Binding a nanobody to a Brassica eL19 domain protein

The target is a Brassica protein containing a large ribosomal subunit protein eL19 domain: MNRLRVLRRFLLNYREKNKIDKHMYHDMYKKVKGGVFKNKRVLMESIHKSKVEQAREKTLSDQFEAKRVKNKARKERKFARKEERLARGAGGGEIAVVS

The starting binder is a nanobody (VHH): QVQLQESGGGLVQAGGSLRLSCAASGIFFEFYDAAWYRQTPGKQRERIAIIRDDGSTDYVDSVKGRFTISRDDAKNTMYLQMNSLIPEDTAVYYCNLNLNFDDFNEEFWGRGTQVTVSS

The two are predicted to dock like this:
Amino acid sequence: MNRLRVLRRFLLNYREKNKIDKHMYHDMYKKVKGGVFKNKRVLMESIHKSKVEQAREKTLSDQFEAKRVKNKARKERKFARKEERLARGAGGGEIAVVS
Amino acid sequence: QVQLQESGGGLVQAGGSLRLSCAASGIFFEFYDAAWYRQTPGKQRERIAIIRDDGSTDYVDSVKGRFTISRDDAKNTMYLQMNSLIPEDTAVYYCNLNLNFDDFNEEFWGRGTQVTVSS
Repeated sequence: MNRLRVLRRFLLNYREKNKIDKHMYHDMYKKVKGGVFKNKRVLMESIHKSKVEQAREKTLSDQFEAKRVKNKARKERKFARKEERLARGAGGGEIAVVS
Repeated sequence: QVQLQESGGGLVQAGGSLRLSCAASGIFFEFYDAAWYRQTPGKQRERIAIIRDDGSTDYVDSVKGRFTISRDDAKNTMYLQMNSLIPEDTAVYYCNLNLNFDDFNEEFWGRGTQVTVSS
């Protein structure tokens, strides 16, 4: 019982300092209640790992958006070049044969 | 095993600057209040700057405006930027990490780095 109280107070303190968001707080709270953490050092390690993963997910999300924007710009340039070539071929090419 | 390693000390002329670093291993820096202490021979070790785990800082009057403490929890490192150094700043500078919470108290010290300010 004292172990659970100490762990919950540590977790609440960390939430109050905005060191973890409400979703991470809730997740860790359930794990404390379930007896997952045998001491404060194990809880601290779990918090650290979760924050690192959260930062990694944000980095990957930002990279994905940057790639999406770059690919859209590339496709737009490719399309514009194709339209320019077609217009130039039709207007500056042979009178040709076909028409 | 927890280790704190100071670096960046040395000899500097008055008016000069130094940047001290303290790198931690065996712990996660983010959970601790971090502080710089200094000690001259025959005197007690004095805390000169602290940066808490929430980023708040405090300094003793003798270094305010000249020294800046900072931390990079992702690199497990804290820093002390020392500007406008005077001979009275000559001391061994120590890195300190402290966590006081309920029944759990942890304190770690580095080995110290010498700073010598010549006139």

The site is largely helical, with a nonpolar patch around target Phe10, Tyr14, Met44 and Ile47 and many basic residues nearby. The binder meets the patch with Phe31 and Tyr32 of its CDR1 loop and Phe101 of CDR3, while its acidic side chains pair with target Arg9, Lys17, Arg41 and Lys51. Residues are numbered sequentially along each chain, not by an antibody scheme.

None of these binders has been made or assayed, and all structures and binding effects are computed. Each variant is built on and compared with the reference, the best design up to that point.

The first edit is D53E, in CDR2. Binder Asp53 forms a salt bridge with target Lys17 and a backbone hydrogen bond with Lys19. The predicted effect on binding is a probable wash, and the reference stands. Glu53 keeps both interactions, rests against Lys17 and adds a salt bridge to Lys19. Exposed ion pairs often yield little, which may be why either acid serves.

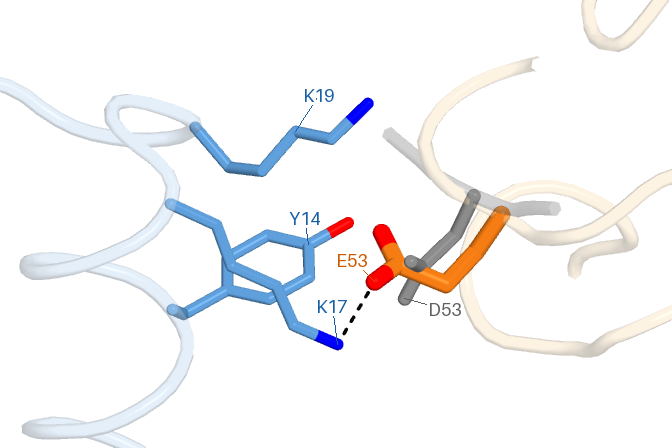
D53E beside target Tyr14, Lys17 and Lys19, with the old side chain gray, the new one orange and target residues blue. Each close-up shows one of several predicted models, with close polar atoms joined by dashes; a bond that most other predictions lack is treated as absent in the text.

In F28N+E30H+F104D, binder Phe28 starts against target Glu45 and His48, Glu30 bonds to His48 and Lys51, and Phe104 lies on Lys40. The predicted association is disfavored relative to the reference. The variant has no reliable placement on the target. Losing aromatic surface along with a salt bridge is a plausible cause, but the edits cannot be judged separately.

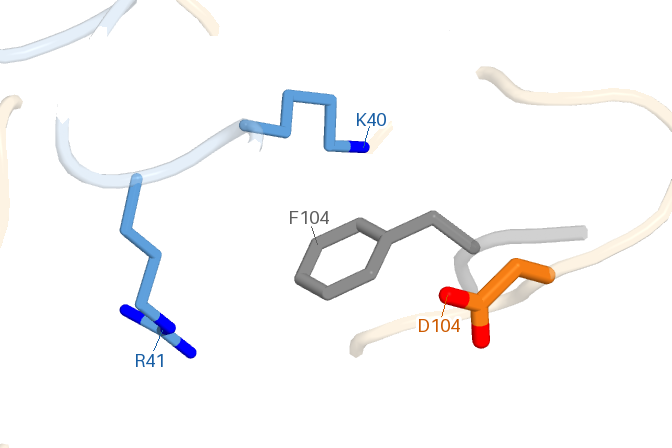
F104D near target Lys40 and Arg41, with the variant superimposed on the reference pose.

F104W changes only the CDR3 phenylalanine that lies on target Lys40. The prediction is greatly improved binding, and this variant becomes the reference. Trp104 keeps Lys40 and also reaches target Val6, Phe10 and Met44. The larger indole ring probably covers nonpolar surface that the phenyl ring leaves open.

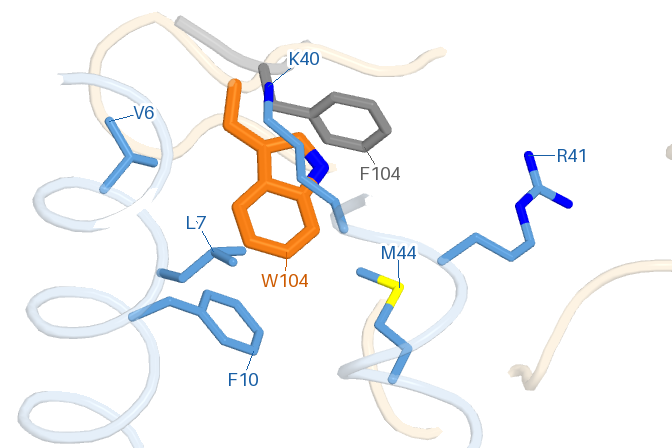
F104W among target Val6, Leu7, Phe10, Lys40, Arg41 and Met44.

F108L alters a CDR3 residue that only grazes target Arg41. In this variant the modelled bond with the target is weaker than in the reference. Leu108 has no lasting contact. So small a loss hardly explains the result, and the ring may also help support the loop.

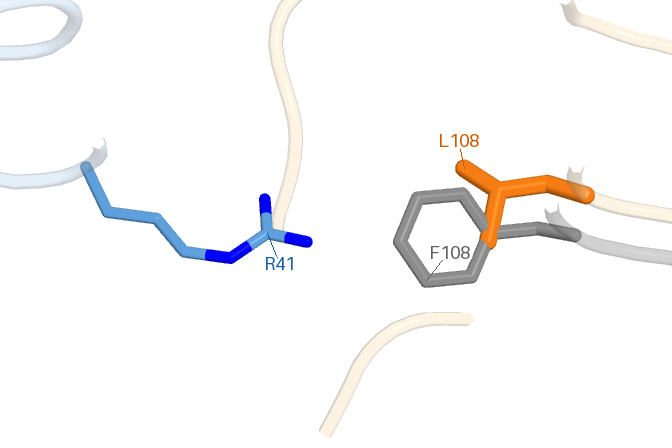
F108L near target Arg41.

R52D+F101L+D103F spans two loops. Binder Arg52 has no stable partner, Phe101 lies against target Arg9, Phe10 and Asn13, and Asp103 brushes Val6 and Lys40. The predicted hold on the target is about unchanged, so the edits are set aside. Asp52 also lacks a partner, and Leu101 only skims Phe10 and Asn13, while Phe103 takes over Arg9 and Phe10. Binder Trp104 gains target Leu7, and Glu30 loses a hydrogen bond to Tyr14. Gains and losses may simply cancel.

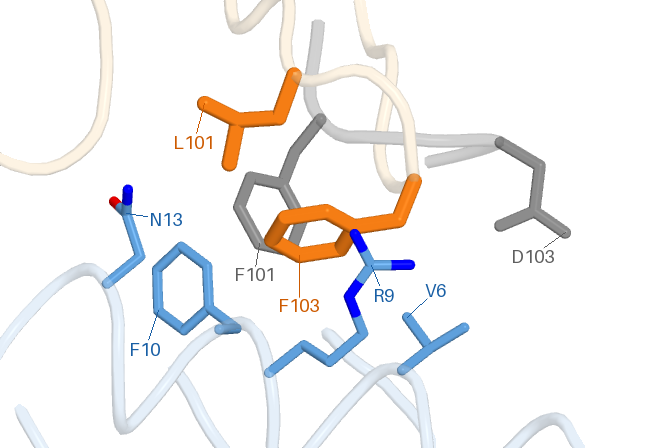
F101L+D103F with target Val6, Arg9, Phe10 and Asn13.

G26T adds a side chain in CDR1, where the glycine lightly touches target Arg41. The model indicates a probable impairment of binding. Thr26 makes no steady contact. Binder Phe28 loses target His48 and gains Met44, and Glu30 loses its hydrogen bond to His48, although Ile27 picks up that histidine and Asp53 settles against Lys17. Glycine may permit a loop shape that threonine resists.

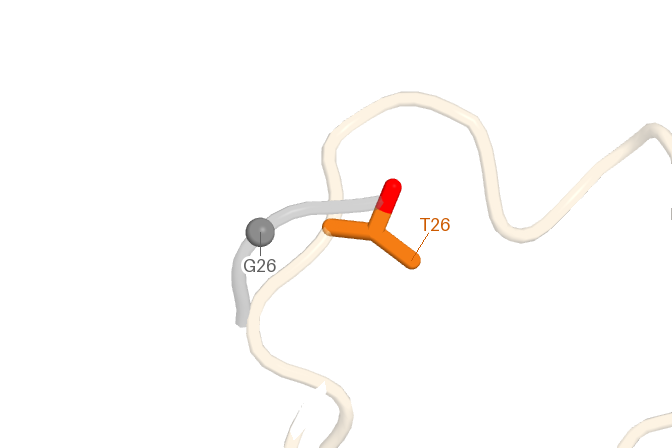
G26T with the reference binder superimposed on the new pose and no target residue close enough to draw.

F29I+F101L+D103F returns to binder Phe101, on target Arg9, Phe10 and Asn13, and to Asp103, barely at Val6 and Lys40. It adds an edit at Phe29, which has no steady contact. The predicted association is favored over the reference, and all three edits are carried forward. Phe103 again covers Arg9 and Phe10, Leu101 rests on Asn13, and Ile29 remains without a partner. Binder Ile27 gains target Arg41 and Trp104 gains Leu7, while Glu30 loses its bond to Tyr14. The same CDR3 pair is neutral alongside R52D, so either F29I helps or R52D hinders, or both, apparently indirectly.

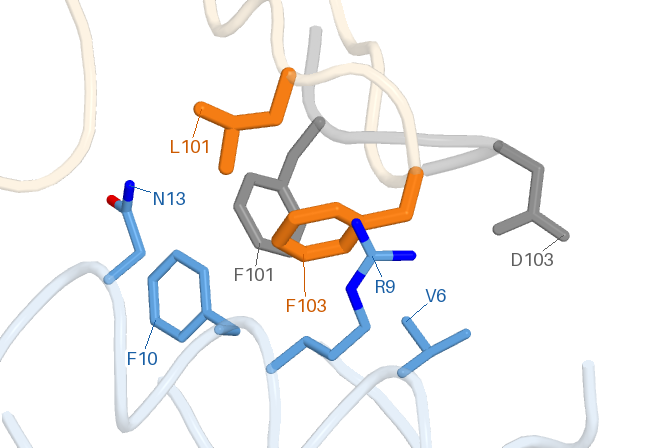
F101L+D103F beside target Val6, Arg9, Phe10 and Asn13.

F108L is now tried on this reference, where binder Phe108 still just reaches target Arg41. The computed result is poorer binding. Leu108 has no steady contact, and binder Trp104 loses target Leu7. That change further along the loop fits the idea that Phe108 supports CDR3.

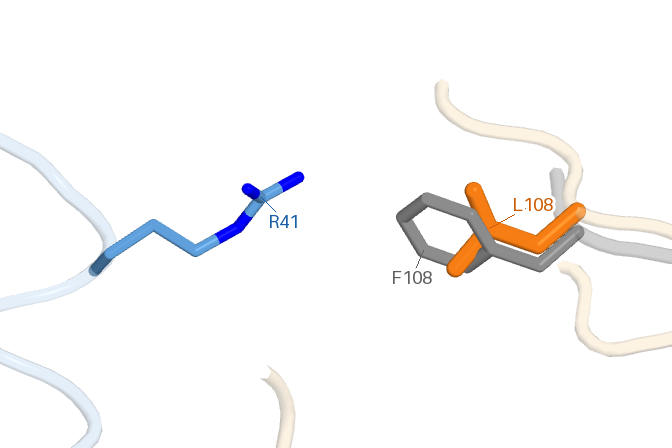
F108L and target Arg41.

L99I+F103L edits binder Leu99, which grazes target Phe10 and Met44, and Phe103, which covers Arg9 and Phe10. The predicted bond is weaker than in the reference. Leu103 turns to target Arg5 and Val6, while binder Ile99 and Leu101 settle on Phe10 and Tyr32 on Met44. A flat ring may suit the arginine and phenylalanine better than leucine does, though L99I could also contribute.

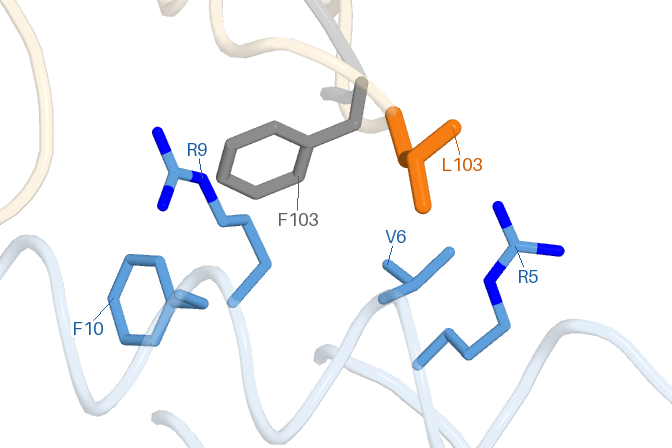
F103L with target Arg5, Val6, Arg9 and Phe10.

D53R+L99G replaces binder Asp53, which engages target Lys17 and Lys19, and Leu99, at the edge of Phe10 and Met44. The modelled hold loosens greatly. No dependable pose emerges. Arginine would bring positive charge to the lysines, and glycine could leave a gap and a floppier loop, so either may be responsible.

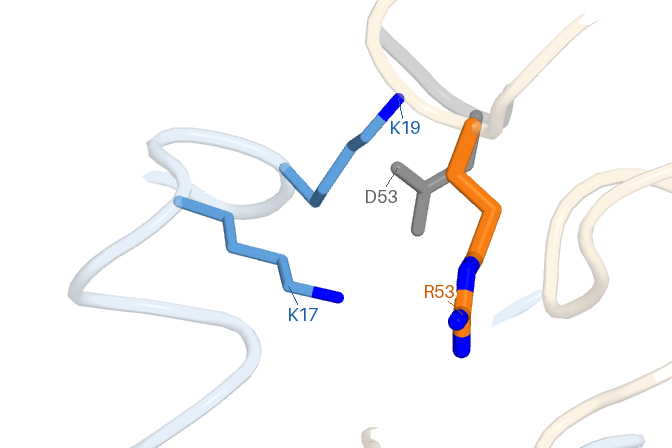
D53R near target Lys17 and Lys19, with the variant superimposed on the reference pose.

E30M+F103D+W104Y involves both flanks of the site. Binder Glu30 bonds to target His48 and Lys51, Phe103 covers Arg9 and Phe10, and Trp104 spans Val6, Leu7, Phe10, Lys40 and Met44. The prediction is a probable severe impairment of binding. The variant's position is uncertain, perhaps because it gives up an ion pair and much nonpolar surface at once.

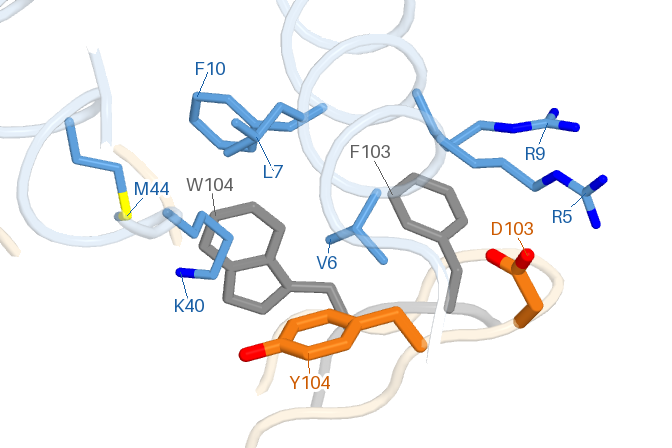
W104Y+F103D with target Arg5, Val6, Leu7, Arg9, Phe10, Lys40 and Met44.

E30R+F31L alters binder Glu30, the partner of target His48 and Lys51, and Phe31, which sits among Phe10, Tyr14, Met44 and Ile47. The computed association is strongly disfavored relative to the reference. The pose shifts, leaving Arg30 against His48 and Leu31 on Met44, His48 and Lys51. Binder Leu101 moves onto target Phe10 and Tyr14, Ile27 leaves Arg41, and Asp53 trades its former bonds for a salt bridge to Lys19. Repulsion from Lys51 and a poorly filled nonpolar patch are both plausible causes.

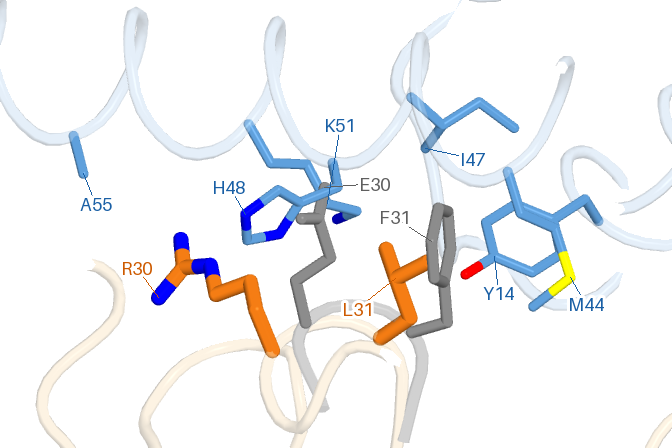
F31L+E30R near target Tyr14, Met44, Ile47, His48, Lys51 and Ala55, with the reference binder superimposed on the new pose.

E106S changes the CDR3 glutamate that forms a salt bridge with target Arg41. The predicted outcome is much poorer binding. The model cannot place the variant with confidence. Serine is short and uncharged, and because the edit stands alone, it suggests that this ion pair helps anchor the loop.

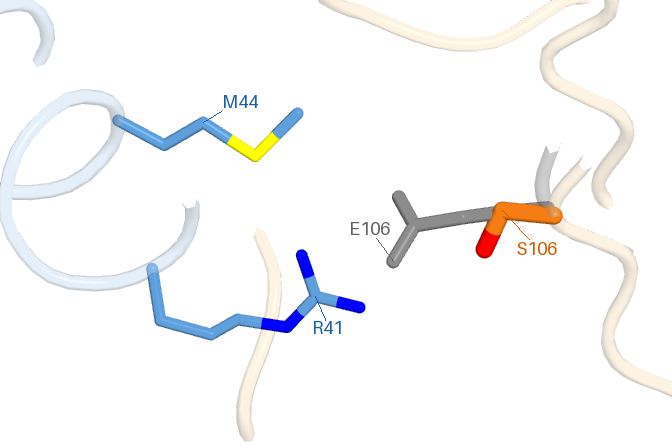
E106S near target Arg41 and Met44, with the variant superimposed on the reference pose.

L99I+F103D+W104F edits binder Leu99, near target Phe10 and Met44, Phe103, on Arg9 and Phe10, and Trp104, which stretches from Val6 and Leu7 to Met44. The modelled bond is far weaker than in the reference. Ile99 only grazes Phe10, and Asp103 only Val6 and Arg9. Phe104 keeps Phe10, Lys40 and Met44 but misses Val6 and Leu7, and binder Ile27 loses target Arg41. Reduced nonpolar coverage is the likely reason, in keeping with the earlier F104W result.

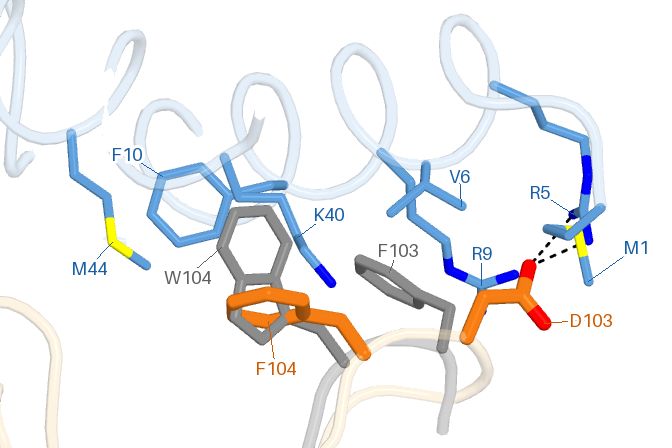
W104F+F103D with target Met1, Arg5, Val6, Arg9, Phe10, Lys40 and Met44.

F103D+W104Y changes just the neighboring binder rings that meet at target Phe10. The predicted hold loosens sharply. Asp103 forms a salt bridge with Arg9, but Tyr104 retains only Lys40. Binder Leu99 and Leu101 close onto target Phe10 and Tyr32 onto Met44, while Ile27 leaves Arg41. The new ion pair apparently cannot repay the lost aromatic packing. This pair is also enough to account for the earlier loss with E30M, whose own effect remains unknown.

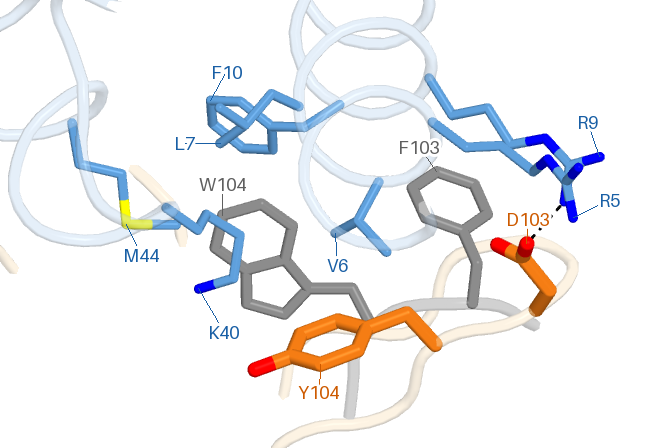
W104Y+F103D among target Arg5, Val6, Leu7, Arg9, Phe10, Lys40 and Met44.

Y32D concerns a CDR1 tyrosine that, in this reference, lightly touches target Arg41 and Met44. The computed effect on binding is a probable large impairment. No trustworthy pose is found, and the slight original contacts do not explain why. The ring may brace the binder's loops, or a charge may be unwelcome beside Met44.

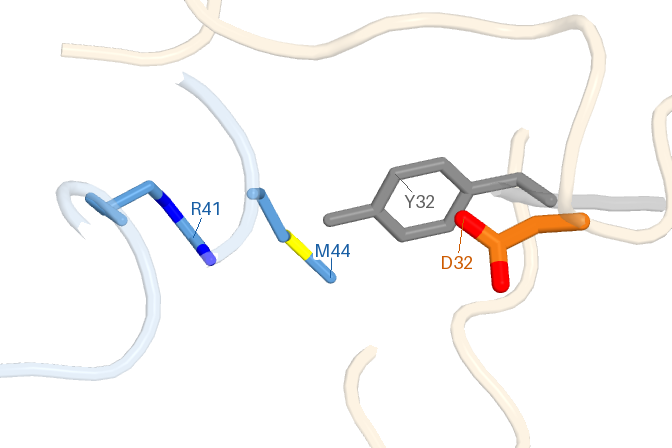
Y32D near target Arg41 and Met44, with the variant superimposed on the reference pose.

D54Q+E106Y replaces binder Asp54, at the fringe of target Lys19, and Glu106, the partner of Arg41. The predicted association is heavily disfavored relative to the reference. The binding geometry is unresolved. As with E106S, the acid facing Arg41 is gone, which could suffice, although a contribution from D54Q cannot be excluded.

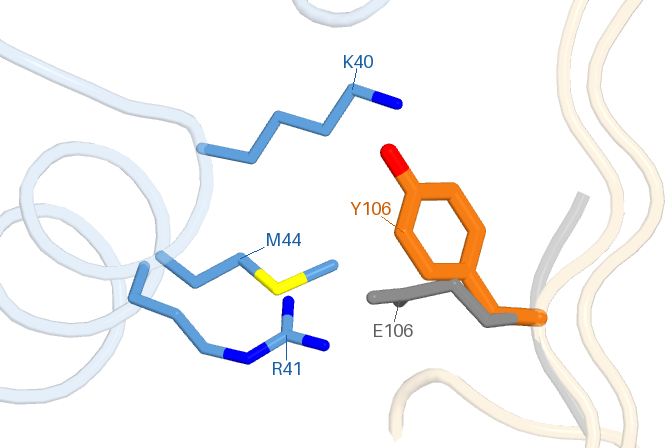
E106Y near target Lys40, Arg41 and Met44, with the variant superimposed on the reference pose.

D54S+D102G edits binder Asp54, which brushes target Lys19, and Asp102, which pairs with Arg9 in the starting design but now has no steady partner. The prediction is improved binding, and the variant becomes the reference. Ser54 still brushes Lys19 and Gly102 makes no lasting contact, but binder Leu101 gains target Phe10. Glycine may let CDR3 settle more comfortably, though neither edit is tested alone.

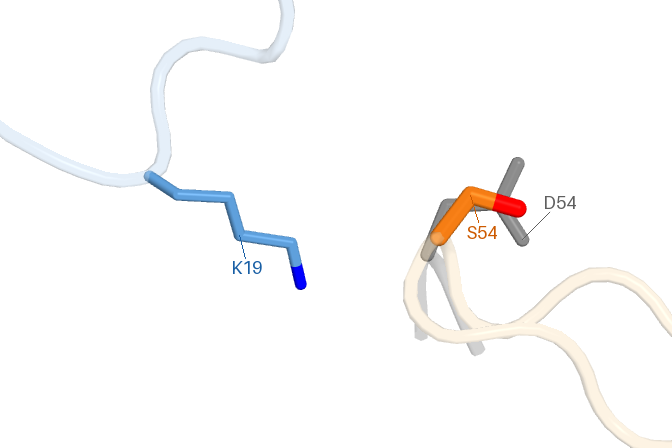
D54S beside target Lys19.

F28V+Y32L changes binder Phe28, on target Glu45 and His48, and Tyr32, at the edge of Arg41 and Met44. The expected bond is much weaker than in the reference. The variant has no well-defined pose. Smaller aliphatic side chains may fail to replace the broad rings, consistent with the other variants at these positions.

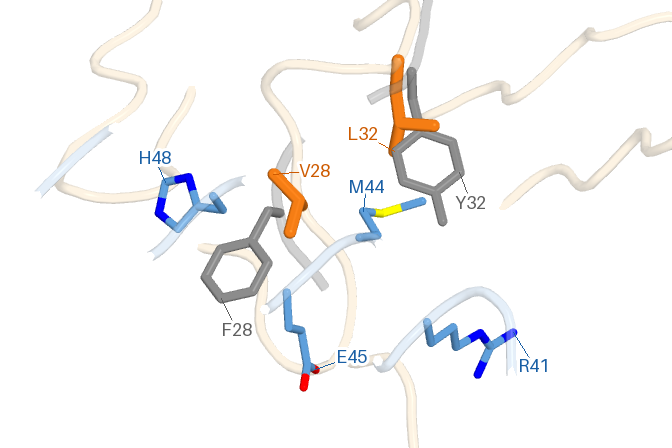
F28V+Y32L near target Arg41, Met44, Glu45 and His48, with the variant superimposed on the reference pose.

The best design overall carries F29I+D54S+F101L+D102G+D103F+F104W. It is predicted to bind far better than the starting nanobody, and its interface is modelled with confidence.

Its sequence is: QVQLQESGGGLVQAGGSLRLSCAASGIFIEFYDAAWYRQTPGKQRERIAIIRDSGSTDYVDSVKGRFTISRDDAKNTMYLQMNSLIPEDTAVYYCNLNLNLGFWNEEFWGRGTQVTVSS

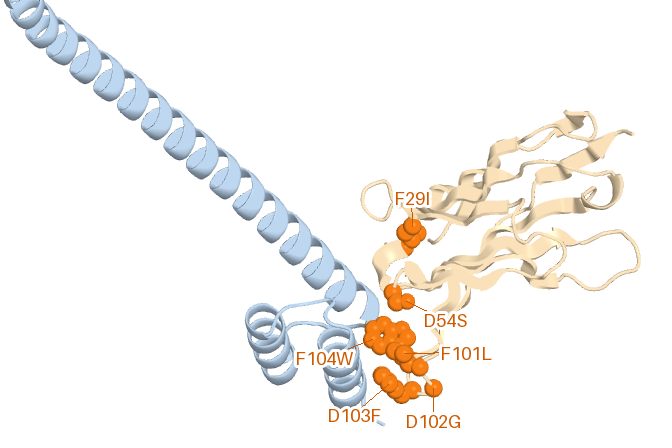
The final complex, with the target pale blue, the binder pale orange and side chains that differ from the start shown as orange spheres.

The predictions favor an aromatic center flanked by well-placed acids. The clearest preference is for tryptophan at binder position 104, spanning target Val6, Leu7, Phe10, Lys40 and Met44. Evidence from combined edits also supports Phe103 against target Met1, Arg9 and Phe10, Phe31 in the nonpolar patch, and Phe28 against Glu45 and His48, with leucine sufficient at 101.

Among the acids, the predictions most clearly favor binder Glu106 opposite target Arg41. They also support Glu30 facing His48 and Lys51, and either aspartate or glutamate at 53 facing Lys17 and Lys19. Negative charge is not useful everywhere on this basic target, since the best design does without it at binder positions 54, 102 and 103.

The predictions argue against shrinking the central rings or placing arginine opposite the target's lysines. They also favor keeping binder Gly26, Tyr32 and Phe108, whose replacements lower computed binding even though these residues scarcely touch the target.